The starting design is a 69-residue minibinder that lays two helices against a fungal cytochrome b5 heme-binding domain. Structures and outcomes alike are computed, so every verdict on binding is a prediction, not a measurement.

Target: MLWQTYTPAELSRFDGSSEQDKRILMGVQGRVFDVTASAGFYGPGGPYENFAGRDASRGLALQSFDADVLTPTDQPLDTLQDLTQAQKENLQGWLEMYANKYTECGEIRNPPLK

Starting design: MSEEKKRKIREEALKRAKKLDEEMAKAIAELRAKTDDKREIGQLAFKYGQKLRQLFAEARKLLEEVDKQ

Backbone model:
């Protein structure tokens, strides 16, 4: 898979639900990981499905799958500036796991301003 | 030489991670047979995620020891 830059809206298409593209991508702290090999967990109906195609950073930092903690894909990326030190460390531990277990295939960035 | 040691460390960690994924899948299936509570299932998934994090943190420490040599 080629390295690509994704906006939140572009990333959201890769949630495992497309008939034409079954890839599942996930953003963690600006980095994008291909989690397709774990489709049973991230795909539709799986325990992690809310993270599929999303910036999962706040959910991982807070250890919440609640959809309310995820920034809508038509809004700027969560700045995470309000995380406590413990939550930042928790997020770094998750990032390390993703970087070791999955292929990194891009970055997620806000779209250019007009 | 040190690249071979690092490769073996990463391979063993990935092998153990696959076993944990299998354990998690079985545990989630058993829990879903007893409950539809998505929060409870998600909490179990996070518990296994913590085991994966510990596994890769241990691998990182081993990789760091190789780099000191």
């Amino acid at each position: 898979m080629l390295w690509q830059t994704y906006t939140p809206a572009e990333l959201s298409r890769f949630d495992g639900s497309s008939e034409q593209d079954k890839r599942i991508l996930m953003g963690v702290q600006g980095r994008v990981f291909d989690v397709t090999a774990s489709a049973g967990f991230y795909g539709p109906g799986g325990p992690y499905e809310n993270f599929a195609g999303r910036d999962a950073s706040r959910g991982l930092a807070l250890q919440s799958f609640d959809a309310d903690v995820l920034t809508p894909t038509d809004q700027p990326l969560d700045t995470l500036q309000d995380l406590t030190q413990a939550q930042k460390e928790n997020l770094q531990g998750w990032l390390e796991m993703y970087a070791n277990k999955y292929t990194e295939c891009g970055e997620i960035r806000n779209p250019p301003l007009k | 030489m040190s690249e071979e040691k690092k490769r073996k460390i990463r391979e063993e960690a990935l092998k153990r991670a696959k076993k944990l994924d299998e354990e998690m899948a079985k545990a989630i299936a058993e829990l879903r047979a007893k409950t539809d509570d998505k929060r409870e299932i998600g909490q179990l998934a996070f518990k296994y995620g913590q085991k994966l994090r510990q596994l890769f943190a241990e691998a990182r420490k081993l990789l760091e020891e190789v780099d000191k040599q």

On the binder's first helix, Asp21, Met24 and Ala25 gather around target Phe41, and Asp21 forms a salt bridge with target Lys101. Binder Ile28 rests on target Pro47, and binder Arg32 hydrogen bonds to the backbone of target Gly45. On the second helix, Ala45, Phe46 and Gln50 meet target loops bearing Tyr48 and Gln63 to Phe65, while Arg53, Phe56 and Arg60 follow the target from Asn90 to Lys101.

Each round swaps binder residues in the working design, the best so far, and compares the variant with it.

## Round 1: position 21

What happens with Asp21Leu, on the first helix?

Result: The variant scores far below the working design and has no reliable pose. Aspartate lies against target Phe41 and pairs with target Lys101. Leucine is similar in shape but uncharged, so losing the salt bridge is a plausible cause.

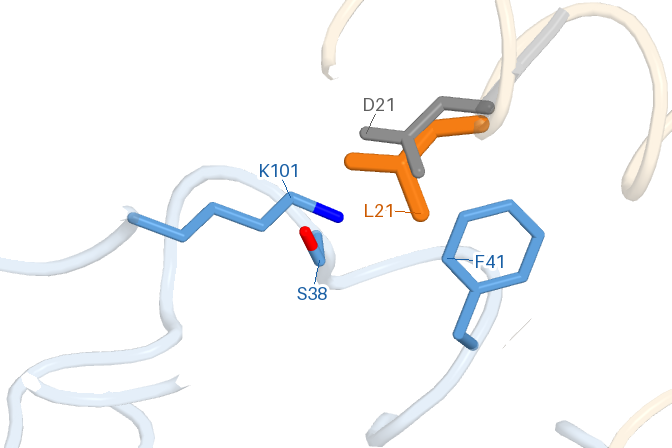
Asp21Leu laid onto the earlier design's pose near target Ser38, Phe41 and Lys101, with the old side chain gray, the new one orange and target residues blue. Here and below, any dashes link polar atoms that lie close in one sampled model; the discussion ignores those that don't recur across predictions.

## Round 2: positions 46 and 56

How does Phe46Tyr + Phe56Met fare on the second helix?

Result: The pair lands far below the working design, with no dependable placement. Phe46 originally sits against target Gln63, Ser64, Phe65 and Trp94, and Phe56 against target Met97, Asn100 and Lys101. An added hydroxyl might crowd the first site, or a lost ring loosen the second; the two effects cannot be separated.

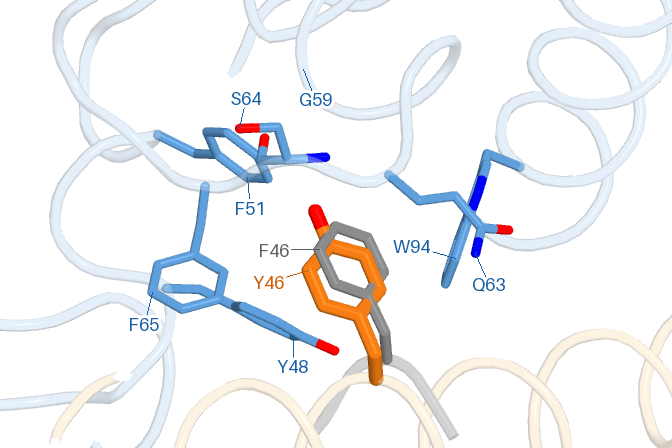
Phe46Tyr with target Tyr48, Gln63, Ser64, Phe65 and Trp94.

## Round 3: position 53

What does Arg53Asn do midway along the second helix?

Result: It scores far below the working design, and the model cannot dock it convincingly. Arginine hydrogen bonds to target Asn90, backbone included, and lays its long stem over target Gly93, Trp94 and Met97. Short, polar asparagine is probably a poor cover for that largely nonpolar surface.

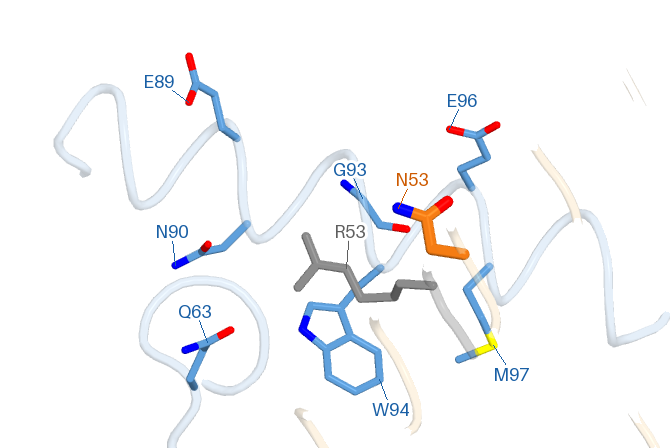
Arg53Asn with target Asn90, Gly93, Trp94 and Met97.

## Round 4: positions 46 and 50

Where does Phe46His + Gln50Ile, a turn apart, leave the design?

Result: Far below the working design. His46 gains a backbone hydrogen bond to target Tyr48 but leaves target Ser64, while Ile50 trades a hydrogen bond with target Gln63 for contact with target Trp94.

Elsewhere, binder Asp21 and Ala25 leave target Phe41, and binder Ile28 moves there from target Pro47. Binder Ile41 picks up Pro47, and binder Lys38 pairs with target Glu49. This suggests an unfavorable shift of the whole binder, attributable to neither swap alone.

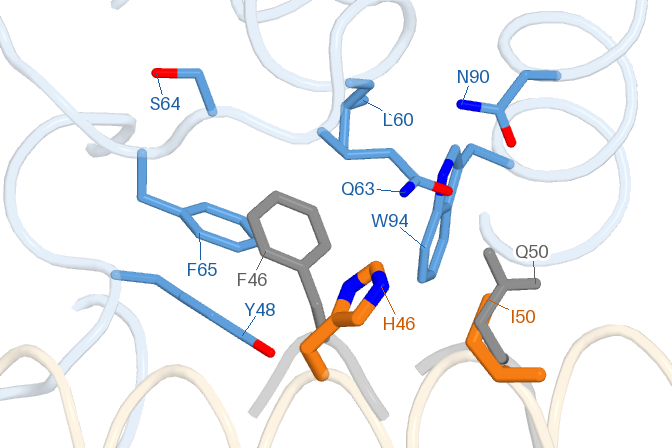
Phe46His + Gln50Ile with target Tyr48, Gln63, Ser64, Phe65 and Trp94.

## Round 5: position 60

How does the second helix respond to Arg60Tyr?

Result: The swap scores below the working design. Arginine rests on target Glu96 and forms a salt bridge with it, whereas tyrosine makes no lasting target contact. A positive charge appears to be what this spot rewards.

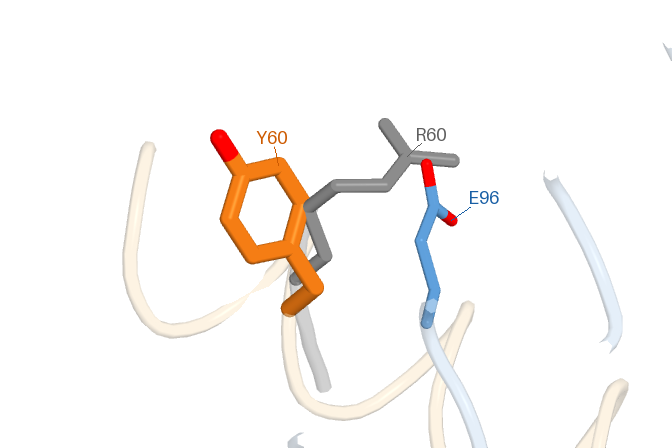
Arg60Tyr with target Glu96.

## Round 6: position 49

What follows from Gly49Lys, within the second helix?

Result: The score falls far below that of the working design, and no trustworthy pose emerges. Glycine only grazes target Tyr48 and Trp94. Its lack of a side chain may let the helix approach these rings, leaving little room for a long, charged lysine.

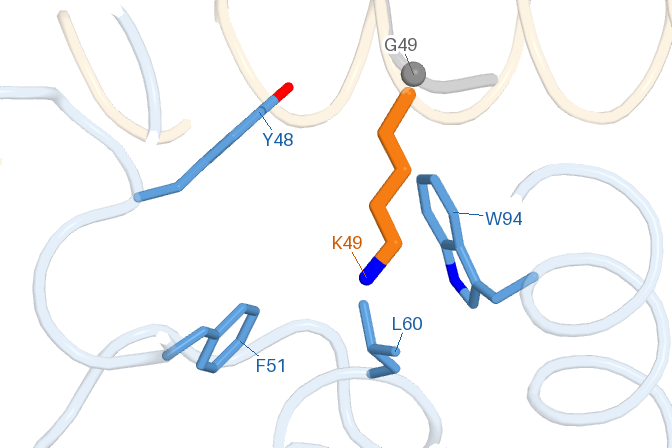
Gly49Lys laid onto the earlier design's pose, with target Tyr48, Phe51, Leu60 and Trp94.

## Round 7: position 52

What comes of Leu52Phe, on the second helix?

Result: This variant scores below the working design. Phenylalanine presses on target Met97 and Lys101, which leucine only brushes. However, binder Asp21 and Ala25 lose target Phe41, and binder Ile28 loses target Pro47. The Lys38 and Ile41 contacts of round 4 reappear, suggesting that the bulky ring pushes the binder into a similar shift.

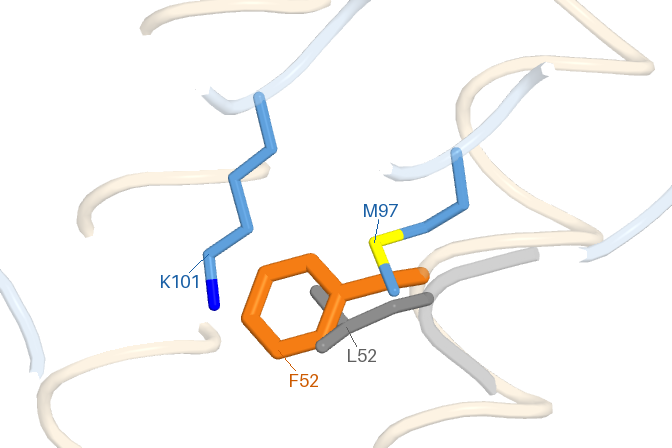
Leu52Phe with target Met97 and Lys101.

## Round 8: position 52

What comes of Leu52Gln at the same place?

Result: It scores about level with the working design, which keeps leucine. Glutamine settles against target Met97 without disturbing other contacts. This position seems more sensitive to bulk than to polarity.

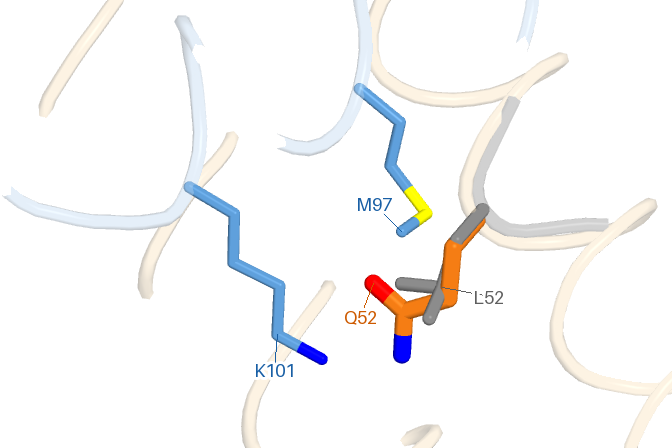
Leu52Gln with target Met97 and Lys101.

## Round 9: positions 46 and 59

How does Phe46Met + Ala59Gln fare on the second helix?

Result: The pair scores above the working design, and both swaps are carried forward. Met46 keeps target Gln63, Phe65 and Trp94, though not Ser64. Gln59 hydrogen bonds to target Asn100, where alanine has no regular contact. Flexible, nonpolar methionine may fit its niche better, the new bond may help, or both.

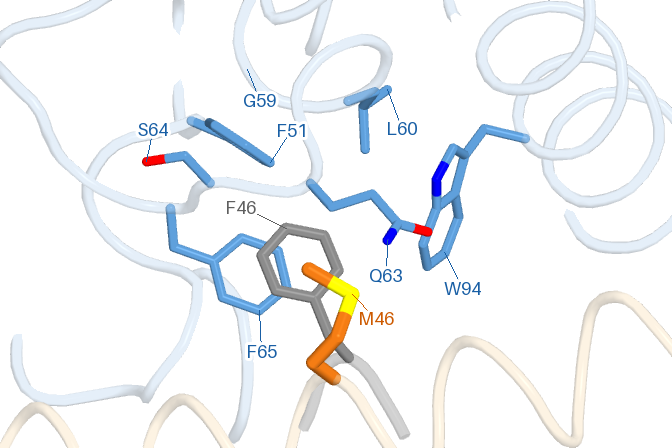
Phe46Met with target Gln63, Ser64, Phe65 and Trp94.

## Round 10: position 45

What happens with Ala45Val, next to binder Met46?

Result: Valine scores below the working design. Like alanine it touches target Pro47 and Tyr48, but the backbone hydrogen bond to Tyr48 disappears. Binder Ala25 and Ile28 also lose target Phe41 and Pro47, respectively. The branched side chain probably holds the helix away from this loop.

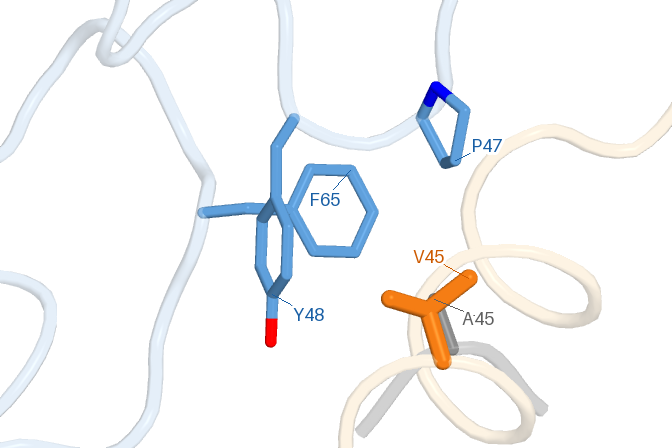
Ala45Val with target Pro47, Tyr48 and Phe65.

## Round 11: positions 56 and 57

What do the neighboring swaps Phe56Trp + Ala57Glu do?

Result: Together they score far below the working design and yield no credible pose. Tryptophan may be too large for the space Phe56 fills against target Met97, Asn100 and Lys101. Ala57 skims target Glu96, so glutamate there could bring like charges together. Either might be responsible.

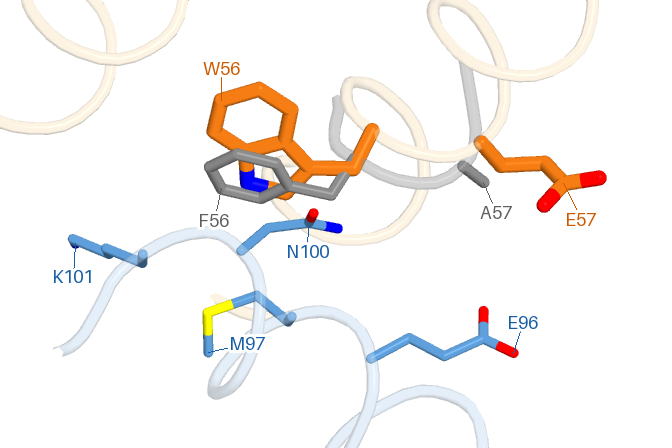
Phe56Trp + Ala57Glu with target Glu96, Met97, Asn100 and Lys101.

## Round 12: position 53

How does the second helix respond to Arg53Val?

Result: It scores above the working design, and Val53 is carried forward. Valine stays on target Gly93 and Trp94 but gives up target Met97 and the hydrogen bonds to target Asn90. Binder Gln50 loses its bond to target Gln63, while binder Met46 gains target Ser64.

Those hydrogen bonds are evidently dispensable here. Set beside asparagine in round 3, albeit on an earlier design, valine suggests that nonpolar cover for Gly93 and Trp94 matters more.

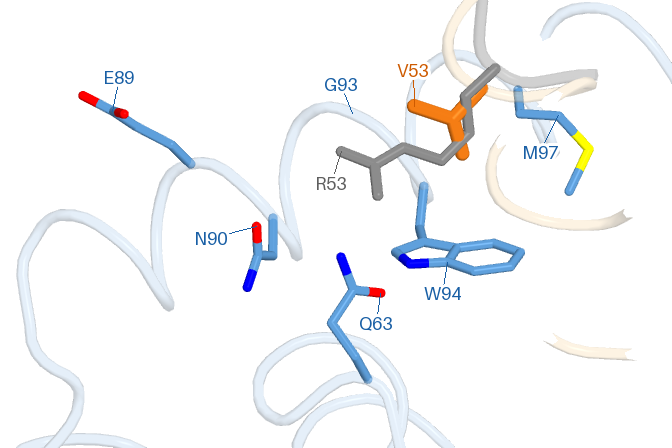
Arg53Val with target Asn90, Gly93, Trp94 and Met97.

## Round 13: positions 24 and 56

Where does Met24Arg + Phe56Tyr, one swap per helix, leave the design?

Result: It ends up far below the working design. Arg24 stays on target Phe41 and hydrogen bonds to target Tyr48, which methionine lies against. Tyr56 retains all of phenylalanine's partners. Binder Ile28 gains target Phe41 and Val53 gains target Met97, but binder Asp21 and Ala25 slip off Phe41. A charge among aromatic rings may unsettle the first helix, though the added hydroxyl could also contribute.

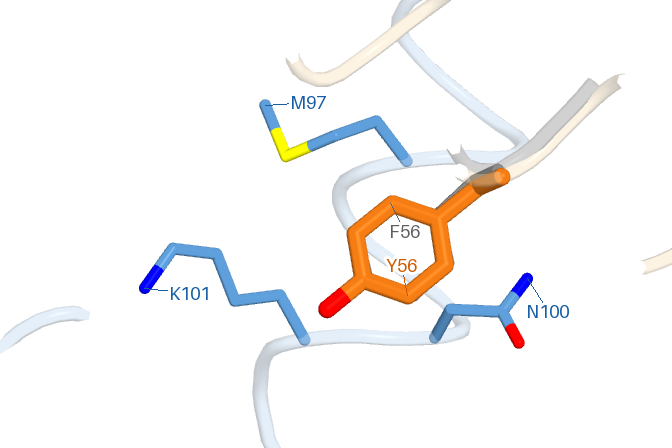
Phe56Tyr with target Met97, Asn100 and Lys101.

## Round 14: position 36

What follows from Asp36Gly, in the loop between the helices?

Result: The two designs score about the same, so aspartate stays. Neither residue has a persistent target contact, which fits the lack of effect.

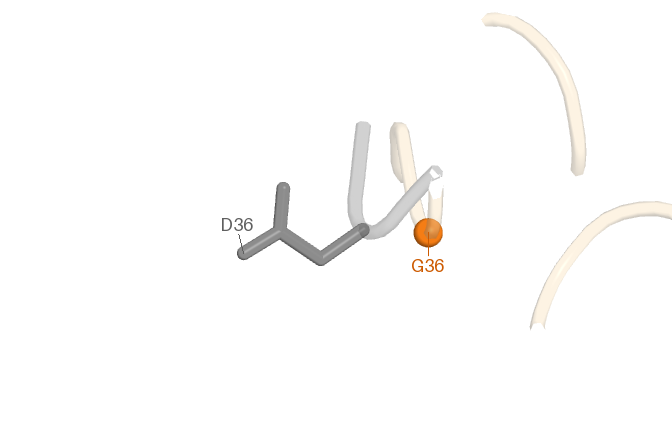
Asp36Gly, with no target residue close enough to be drawn.

## Round 15: positions 17 and 41

How does Ala17Ser + Ile41Val, one swap per helix, fare?

Result: It scores on a par with the working design and is not kept. Ser17 touches and hydrogen bonds to target Lys101, which alanine scarcely reaches. Val41, like isoleucine, only skims target Pro47. The contacts do not explain why the added bond brings no net gain.

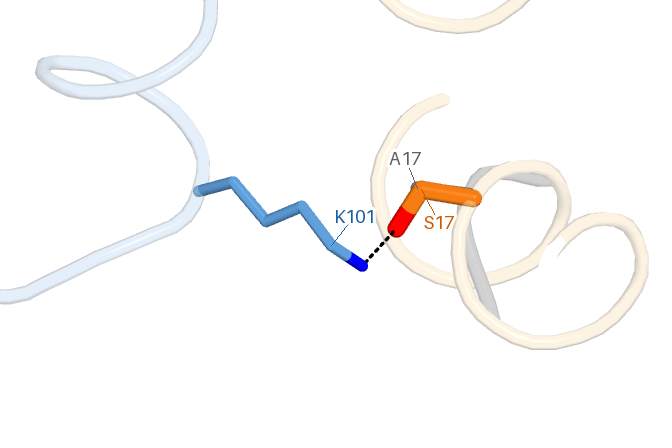
Ala17Ser with target Lys101.

## Round 16: positions 21 and 42

What happens with Asp21His + Gly42His, one swap per helix?

Result: The variant scores far below the working design, without a reliable pose. Histidine removes the negative charge facing target Lys101, echoing round 1. It also puts a ring where Gly42 just grazes target Phe65, so crowding could share the blame.

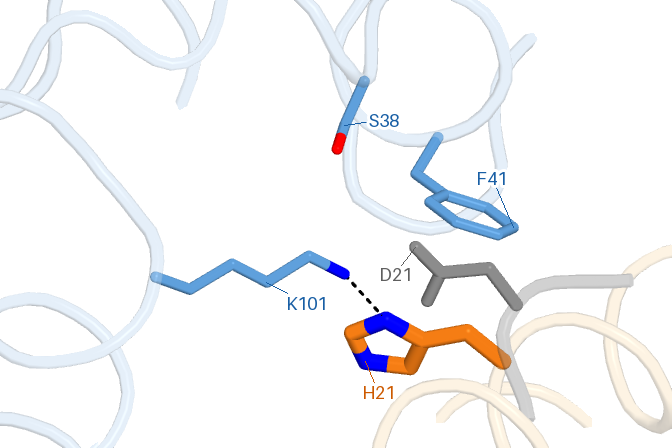
Asp21His with target Ser38, Phe41 and Lys101.

## The final design

The best design carries Phe46Met + Arg53Val + Ala59Gln. It scores far above the start, with a confidently predicted interface.

Final design: MSEEKKRKIREEALKRAKKLDEEMAKAIAELRAKTDDKREIGQLAMKYGQKLVQLFAEQRKLLEEVDKQ

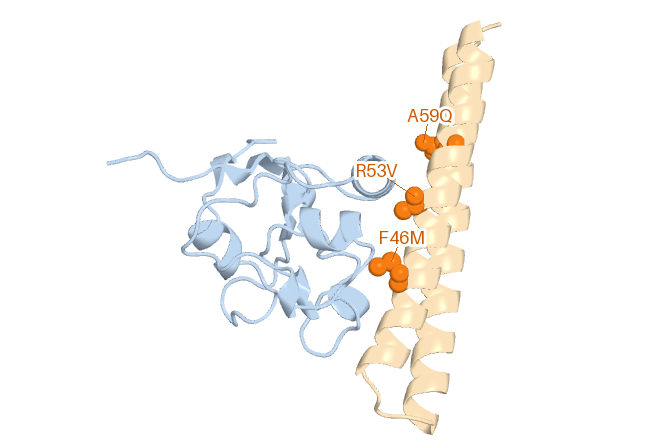
The whole final complex, with the target pale blue, the binder pale orange and side chains that differ from the start as orange spheres.

## What this target wants

On the binder's first helix, the predictions favor acidic Asp21 opposite target Lys101, with nonpolar Met24 and small Ala25 on target Phe41. Arg32 supplies a hydrogen bond to the backbone of target Gly45.

On the second helix, they favor small Ala45 and Gly49 near target Tyr48, and nonpolar Met46 and Val53 around target Trp94. Further along, Phe56 covers target Met97, Asn100 and Lys101, polar Gln59 bonds to Asn100, and positive Arg60 pairs with target Glu96. Met46 and Gln59 are supported only as a pair, and every replacement of Phe56 scores far below but comes with a second swap.

The predictions argue against removing either salt bridge, adding bulk at binder positions 45, 49 or 52, or placing a short polar side chain at 53. New contacts are no guarantee of a gain: every variant modelled with Ala25 pulled off target Phe41 scores below the working design, whatever it adds elsewhere.